Student: The target is a DUF2564 family protein from Alicyclobacillus: MPDEPTSMQAQSNLGEAQDSVHKARRAVHQALSNTTETAVLQAENALLKAQNAVSAIADRRMQPAVEEIRNELASVQDQFNQVRFQRPTNG

The starting antibody Fv, numbered sequentially along each chain (H: heavy, L: light), is: VH: QVQLVQSGAEVKKPGASVKVSCKASGYTFTSYTINWVRQATGQGLEWMGGMYPGSGSTGYAQKFQGRVTMTTNTAISTAYMELSSLRSEDTAVYYCVRDQLVIDSGSFYYLTEPWGQGTLVTVSS VL: QSVLTQPPSASGTPGQRVTISCSGSSSNIGSYTVSWYQQLPGTAPKLLIYSNNNRPSGVPDRFSGSKSGTSASLAIGGLQSEDEADYYCAAPDRSLYSPSVFGGGTRLTVL

Predicted complex (target, then binder):
């Protein structure tokens, strides 16, 4: 059975999740700004990576920081809902 | 309990407009998209367009561009679809449906439930 | 004119297994997951299958879905008279700028 992560390990997982969510926000922003099929695919891939990184966080002792990251990811997903209704340019 | 309740049946003449309402309850209205799908008698389902109430973004099927407008009133959790310049071939049942983007291992998908009960619009001379 | 192609009809006798096909392209079924809807006479469509092969709560396990390449299939095992309905497949489509394209529907008759 996996052990609960240590304080150092929990902070590392949080940092990786933060980085992934920030990358996803940038990719979604690019798809909003210039909606091409490539930009949409890149935003989809970045969101999948961010979801995996956030799902890997296990440490209960960092609940406020984890909740902040989950809320940020939810915000990025909401922005991607806006991309869903933009017509991609044929590129 | 998540519910979408639509306005009642309408009879219209060619050239008129119709506005169908869709009242949502049991969930956060601004967090899910609303789509409109119609079905002519004895025919299949046809996506007309959709809207994200959280941002007001809309997207319309090319067939309906210029004739359809989708709006919301978020204060009362209600979506609207207005179709103008009605023709007899617009006779159909019009459905609203909620969807949620789900991001899961390796794929995106839309969880499309619930559907409204449908609104019959009859266009006749 | 449906973007996804389904047979217009299917039939079976009670207890049999019936499959309903759905053919698409790389821009829809090939890139995205498939959902299926059951429409009983006089009612709104009801979600039957999502994400290729998942059942919402309340859908019997004799309904199953699968996807291979640009095609999908709905299987109904142990066919019952209440399964007589219209069945639609659906998926997003990137090239048509549509979050939902539908098959033309399959009318299932239970003989």
């Amino acid at each position: 059975m996996p052990d609960e992560p240590t304080s150092m390990q929990a902070q590392s997982n949080l940092g990786e999740a933060q980085d992934s969510v920030h990358k996803a926000r940038r990719a979604v922003h690019q798809a909003l700004s210039n909606t091409t099929e490539t930009a949409v695919l890149q935003a989809e891939n970045a969101l999948l990576k961010a979801q995996n990184a956030v799902s890997a966080i296990a440490d209960r002792r960092m609940q406020p920081a984890v909740e902040e990251i989950r809320n940020e990811l939810a915000s990025v997903q909401d922005q991607f809902n806006q991309v869903r209704f933009q017509r991609p340019t044929n590129g | 309990q998540v519910q979408l309740v639509q306005s009642g049946a309408e009879v219209k003449k060619p050239g008129a407009s119709v506005k169908v309402s869709c009242k949502a309850s049991g969930y956060t209205f601004t967090s899910y998209t609303i789509n409109w799908v119609r079905q002519a008698t004895g025919q299949g389902l046809e996506w007309m367009g959709g809207m994200y109430p959280g941002s007001g973004s809309t997207g319309y099927a090319q067939k309906f561009q210029g004739r359809v407008t989708m709006t919301t009133n978020t204060a009362i959790s209600t979506a609207y679809m207005e179709l103008s310049s009605l023709r007899s071939e617009d006779t159909a049942v019009y459905y609203c449906v909620r969807d949620q983007l789900v991001i899961d291992s390796g794929s995106f998908y839309y969880l499309t439930e619930p559907w409204g009960q449908g609104t019959l619009v009859t266009v006749s001379s | 004119q449906s973007v996804l192609t389904q047979p217009p009809s299917a039939s079976g006798t009670p207890g049999q297994r019936v499959t309903i096909s759905c053919s698409g392209s790389s821009s829809n079924i090939g890139s995205y997951t498939v959902s299926w809807y059951q429409q009983l006479p006089g009612t709104a469509p009801k979600l039957l299958i999502y994400s290729n092969n998942n059942r919402p709560s309340g859908v019997p396990d004799r309904f199953s879905g699968s996807k291979s390449g640009t095609s999908a299939s709905l299987a109904i095992g142990g066919l019952q008279s209440e399964d007589e309905a219209d069945y639609y497949c659906a998926a997003p489509d990137r090239s048509l700028y549509s979050p939902s394209v539908f098959g033309g529907g399959t009318r299932l008759t239970v003989l």

Tutor: All structures and binding outcomes here are computed predictions, not measurements.

Student: How does H:Y52F with L:Y97D rank against the starting design?

Tutor: Far below it in predicted binding. H:Tyr52 hydrogen-bonds to target Asp78, while L:Tyr97 rests against target Arg87 and Pro88. Phenylalanine lacks the hydroxyl and aspartate lacks the ring. Either loss could matter, but the variant cannot be placed reliably. The start remains the parent sequence.

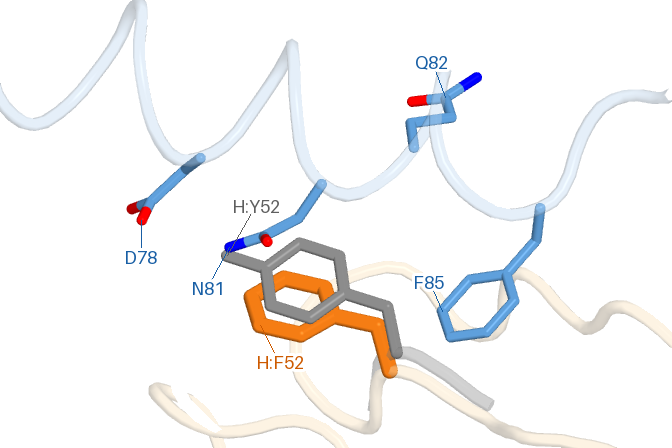
H:Y52F overlaid on the parent pose near Asp78 and Phe85, with the old side chain gray, the new one orange and target residues blue. Here and below, any dashes link polar atoms that lie close in one sampled model; the description keeps to bonds found in a majority of the models.

Student: Is H:T33P with L:Y97G predicted to be the better binder?

Tutor: Yes, and it becomes the parent sequence. H:Pro33 keeps threonine's contacts with Asn81 and Phe85 (unprefixed residues are the target's), while L:Gly97 gives up most of tyrosine's packing. The contacts don't explain the gain, though both substitutions alter loop flexibility.

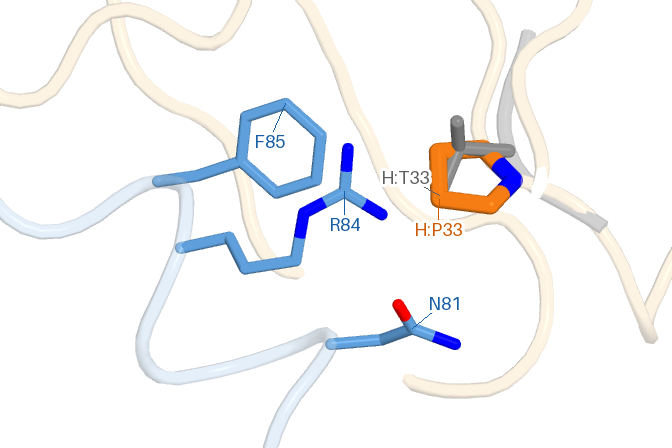
H:T33P beside target Asn81, Arg84 and Phe85.

Student: Would H:G50A, H:S57E, H:Y110M and L:P99N disrupt binding?

Tutor: Yes, predicted binding is severely disrupted, with no dependable pose. In the parent sequence, H:Tyr110 lies against Arg84 and H:Ser57 against Gln82, while H:Gly50 and L:Pro99 graze Phe85. Removing an aromatic ring beside arginine may hurt, but this step doesn't isolate it.

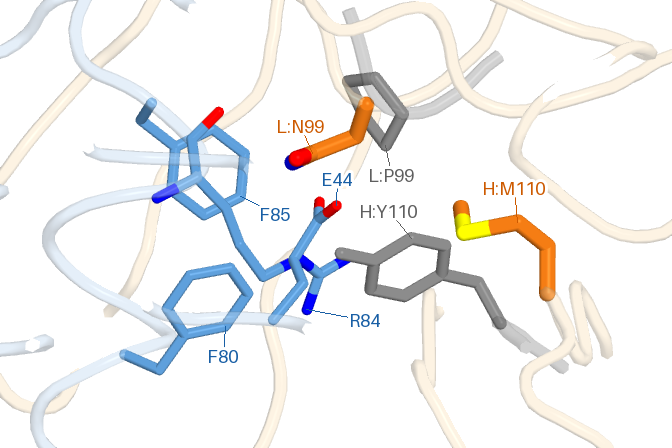
H:Y110M and L:P99N overlaid on the parent pose near target Arg84 and Phe85.

Student: Imagine changing only H:M51D and L:G97Q. How would affinity compare?

Tutor: Predicted affinity is roughly unchanged, so the parent sequence stays. Either residue at H:51 only brushes Phe85. L:Gln97 adds packing against Pro88, with no evident net benefit.

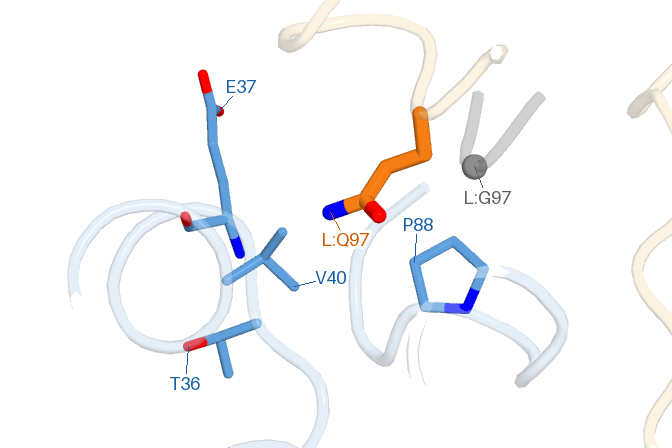
L:G97Q near target Glu37 and Pro88.

Student: Is binding lost with H:G50E, H:S55G, H:L101F and L:G97L?

Tutor: Predicted binding declines. H:Glu50 gains a salt bridge to Arg84, H:Phe101 reaches beyond Phe80 to Glu44 and Leu47, and L:Leu97 meets Glu37 and Phe85. However, Gln82 loses its packing with H:55 and H:Ser57, Asn81 with H:Pro33, and Gln77 with H:Ile103. The added bulk may displace useful contacts.

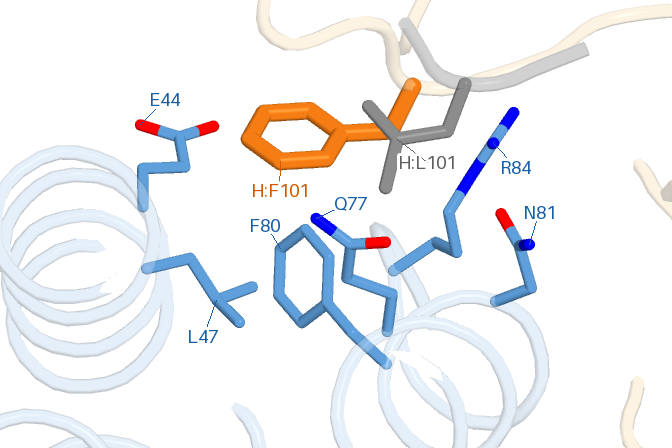
H:L101F among target Glu44, Leu47 and Phe80.

Student: Tag H:I103V, H:D104E, H:S105P and H:F108L together: better, worse or tie?

Tutor: Better, by prediction, and this becomes the parent sequence. In the third heavy-chain binding loop, the smaller H:Val103 keeps Gln51 and Gln77, H:Leu108 keeps Glu44, and both shed hydrophobic contacts. H:Glu104 stays peripheral, H:Pro105 settles against Ser55, and H:Tyr110 gains a hydrogen bond to Glu44. The loop may fit the target's helices better as a whole.

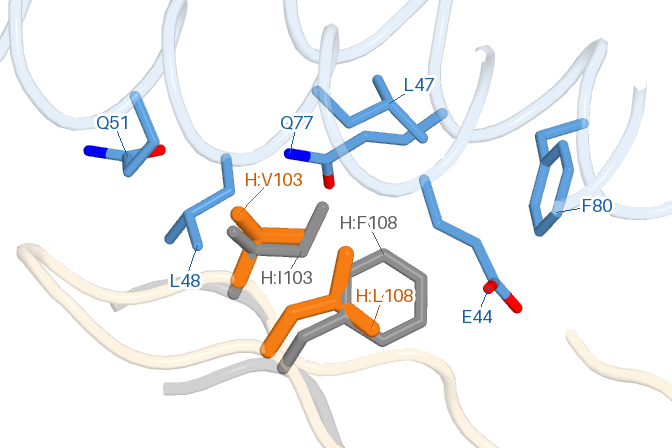
H:I103V and H:F108L near target Glu44, Leu47, Gln51 and Gln77.

Student: Where does H:V103H with H:S107M rank against the parent sequence?

Tutor: Far below in the predictions. H:His103 keeps valine's partners and adds Leu47, while H:107 still only skims Leu48, so the contacts give no clear cause. A larger, polar ring may suit this partly hydrophobic spot poorly.

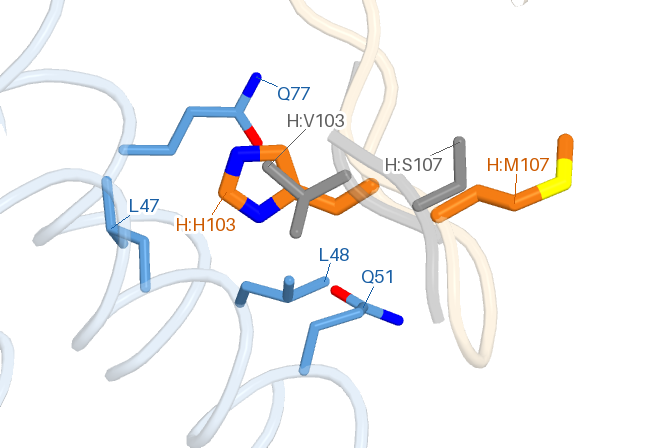
H:V103H and H:S107M near target Leu47, Leu48 and Gln51.

Student: Is H:E104D with H:P105S predicted to bind better?

Tutor: No, worse. H:104 remains marginal, and H:Ser105 replaces proline's packing against Ser55 with a hydrogen bond. This step reverses half of the earlier loop change, so the H:Glu104 and H:Pro105 pair appears useful, perhaps because proline restrains the backbone.

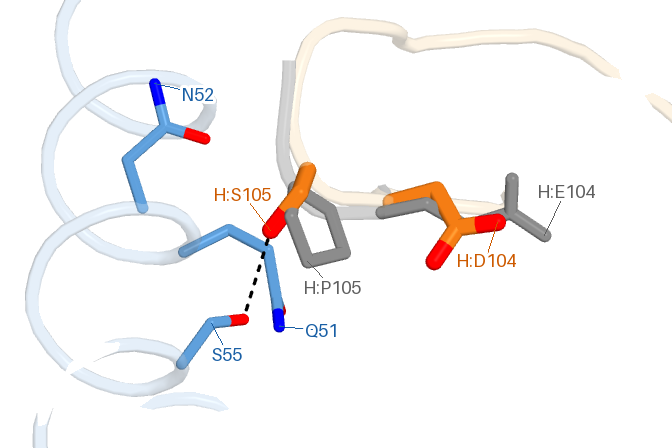
H:P105S and H:E104D beside target Gln51, Asn52 and Ser55.

Student: Would H:V103G with L:S95G disrupt binding?

Tutor: Yes, modelled binding drops sharply. H:Gly103 loses Gln77 and scarcely reaches Gln51, while L:95 stays at the fringe of Glu37. The pose shifts, breaking the H:Tyr110 hydrogen bond to Glu44 and the L:Arg94 salt bridge to Glu37. Valine may help hold the binder in position.

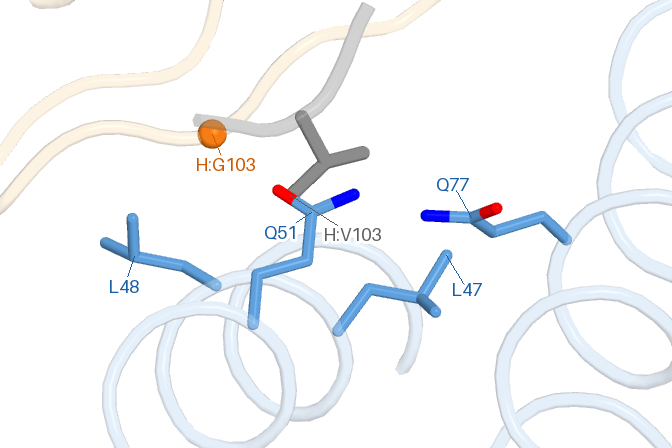
H:V103G near target Gln51 and Gln77.

Student: Suppose the only differences are H:V103H and L:R94Y. What happens to affinity?

Tutor: It is predicted to be much lower, and no trustworthy pose emerges. Tyrosine cannot reproduce arginine's salt bridge to Glu37, and histidine again replaces the valine against Gln51 and Gln77. Both H:His103 variants fare badly, which casts suspicion on it, though neither tests it alone.

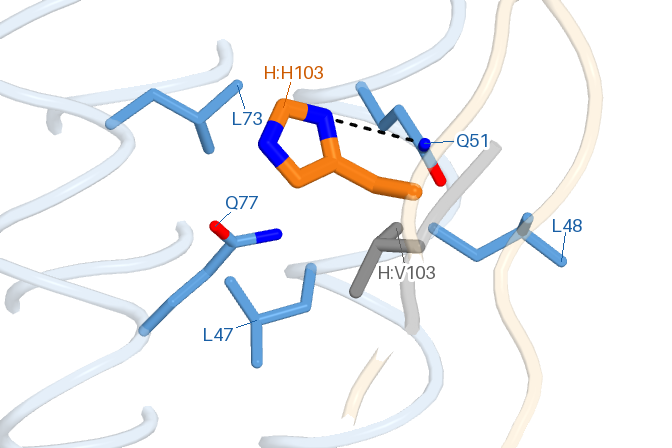
H:V103H among target Leu47, Gln51 and Gln77.

Student: Is binding lost with L:R94S alone?

Tutor: No, predicted binding improves, and serine joins the parent sequence. The salt bridge gives way to a hydrogen bond with Glu37 and packing against Glu37 and Leu41. Elsewhere, H:Asn35 gains Phe85, while H:Tyr52 loses Phe85 and H:Leu101 loses Phe80. A short polar side chain may satisfy Glu37 without the cost of immobilizing arginine.

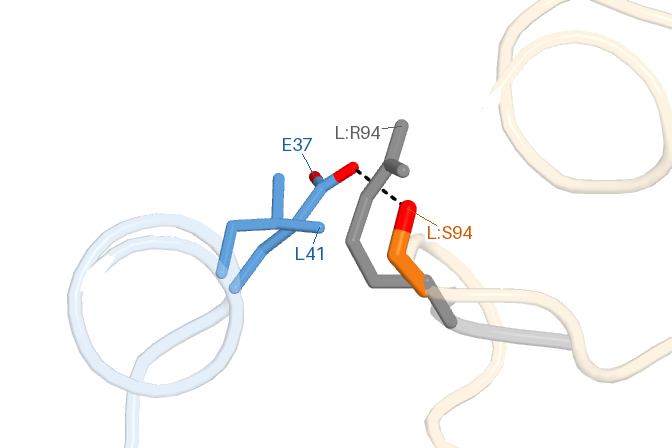
L:R94S beside target Glu37 and Leu41.

Student: Better, worse or tie for H:Y52R with H:S55Y?

Tutor: Worse, as modelled. H:Arg52 trades tyrosine's packing against Asn81 and Gln82 for a salt bridge to Asp78 and a hydrogen bond to its backbone. H:Tyr55 keeps serine's contact with Gln82, but H:Ser57 loses its own. The new charge pair seemingly fails to repay the lost packing.

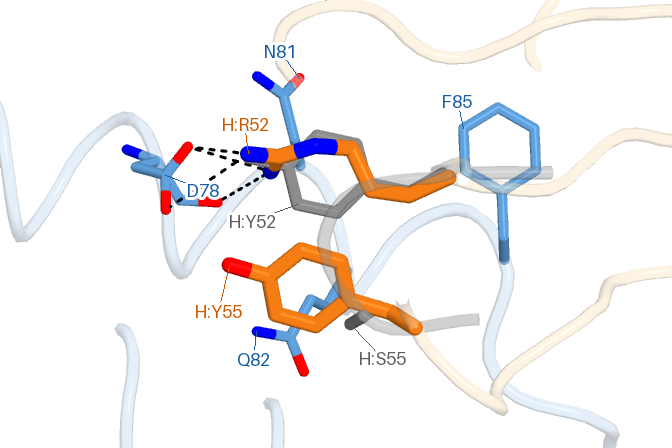
H:Y52R and H:S55Y near target Asp78, Asn81 and Gln82.

Student: How should H:D99S with L:S95A be ranked?

Tutor: Far below the parent sequence in predicted binding, without a reliable placement. H:Asp99 forms a salt bridge with Arg84 that neutral serine cannot make, whereas L:Ser95 merely grazes Glu37. The missing charge is the likelier cause, though it isn't isolated.

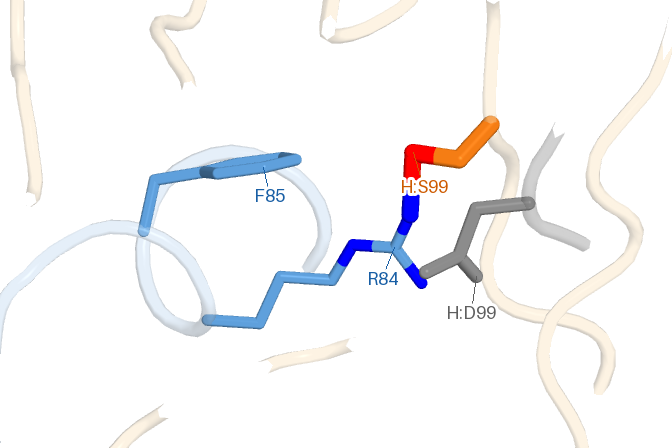
H:D99S near target Arg84 and Phe85.

Student: Do H:P33A, H:G106N, L:S94R and L:G97Y give a better binder?

Tutor: No, it is predicted comparable, and the parent sequence stays. L:Tyr97 spreads over Thr36, Glu37, Arg87 and Pro88, L:Arg94 restores its salt bridge, and H:Asn106 adds side-chain hydrogen bonding to Asn52. Meanwhile, H:Ala33 loses Asn81 and H:Pro105 leaves Ser55. Gains and losses may cancel.

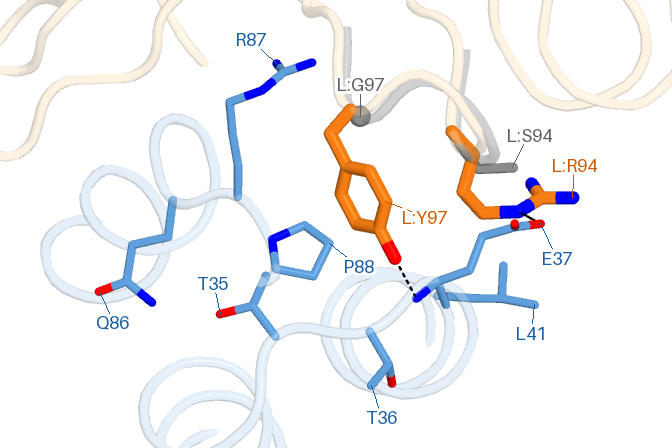
L:G97Y and L:S94R near target Glu37, Leu41, Arg87 and Pro88.

Student: Would H:S57T, H:T58Y, H:L108F and L:G97V disrupt binding?

Tutor: Yes, greatly, in the prediction. H:Thr57 adds Phe85, which H:58 still hardly reaches, and H:Phe108 regains Leu47 and Phe80. L:Val97 meets Thr35, Val40, Val83 and Arg84, where glycine only brushed Pro88. Yet H:Tyr110 loses its hydrogen bond to Glu44. Larger side chains may strain the fit, but the contacts don't explain so large a drop.

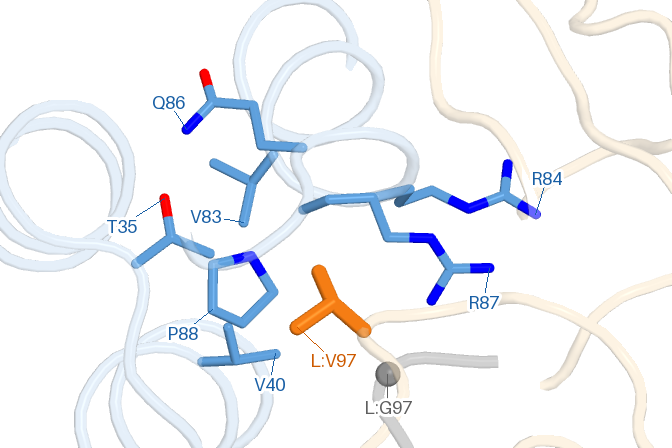
L:G97V among target Thr35, Val40, Val83 and Arg84.

Student: Imagine the parent sequence with just L:S98T and L:P99G. How would affinity compare?

Tutor: Predicted affinity is higher, and both substitutions are kept. L:Ser98 has no stable contact, whereas L:Thr98 lies against Arg84 and hydrogen-bonds to it. L:Gly99 largely releases Phe85, which gains H:Trp47. H:Ser57 swaps packing against Gln82 for a hydrogen bond to its backbone, and the H:Thr58 backbone bonds to Gln86, although H:Gly59 loses its bond to Phe85. Glycine may free the loop to bring threonine into place.

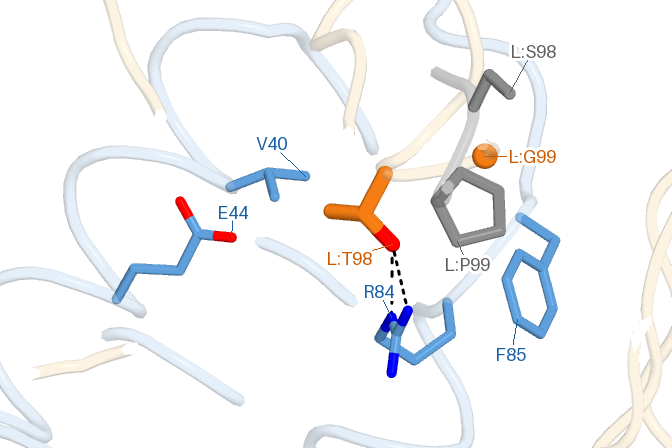
L:S98T and L:P99G beside target Arg84 and Phe85.

Student: Is binding lost with H:G50D and H:S55G?

Tutor: Yes, predicted binding falls steeply, leaving the pose uncertain. H:Asp50 would put a charge beside the Phe85 ring, and H:Gly55 removes a side chain that meets Gln82. Either could be responsible.

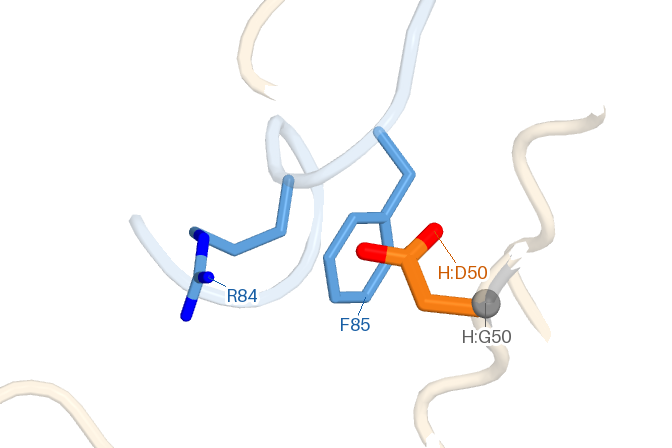
H:G50D overlaid on the parent pose near target Arg84 and Phe85.

Student: Which design is best overall?

Tutor: The one carrying H:T33P, H:I103V, H:D104E, H:S105P, H:F108L, L:R94S, L:Y97G, L:S98T and L:P99G. It is predicted to bind far better than the start, with a confidently modelled interface. Its sequence is: VH: QVQLVQSGAEVKKPGASVKVSCKASGYTFTSYPINWVRQATGQGLEWMGGMYPGSGSTGYAQKFQGRVTMTTNTAISTAYMELSSLRSEDTAVYYCVRDQLVVEPGSLYYLTEPWGQGTLVTVSS VL: QSVLTQPPSASGTPGQRVTISCSGSSSNIGSYTVSWYQQLPGTAPKLLIYSNNNRPSGVPDRFSGSKSGTSASLAIGGLQSEDEADYYCAAPDSSLGTGSVFGGGTRLTVL

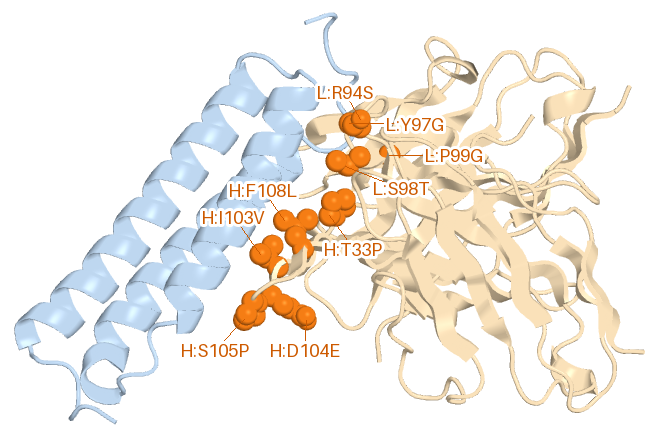
The final complex, with the target pale blue, the binder pale orange and side chains that differ from the start as orange spheres.

Student: What does this target want from a binder?

Tutor: The predictions favor surrounding the target's Arg84 and Phe85 loop. Arg84 takes an acid at H:99, an aromatic ring at H:110 and a small hydroxyl side chain at L:98. Phe85 rests against H:Pro33, H:Asn35 and H:Trp47, while nearby Gln82 meets H:Tyr52 and the small H:Ser55 and H:Ser57.

Along the helices, they favor compact nonpolar residues: H:Leu101 by Phe80, H:Val103 by Leu48, Gln51 and Gln77, H:Pro105 by Ser55, and H:Leu108 by Glu44. Hydroxyls suit the acids there, with H:Tyr110 and L:Tyr32 bonding to Glu44, and L:Ser94 to Glu37.

They disfavor variants that enlarge H:Gly50, remove the H:Asp99 charge, replace H:Tyr52, or put histidine or glycine at H:103, although each of these comes with other substitutions. Glycine suffices at L:97, and extra contacts from bulkier side chains are no assurance of better predicted binding.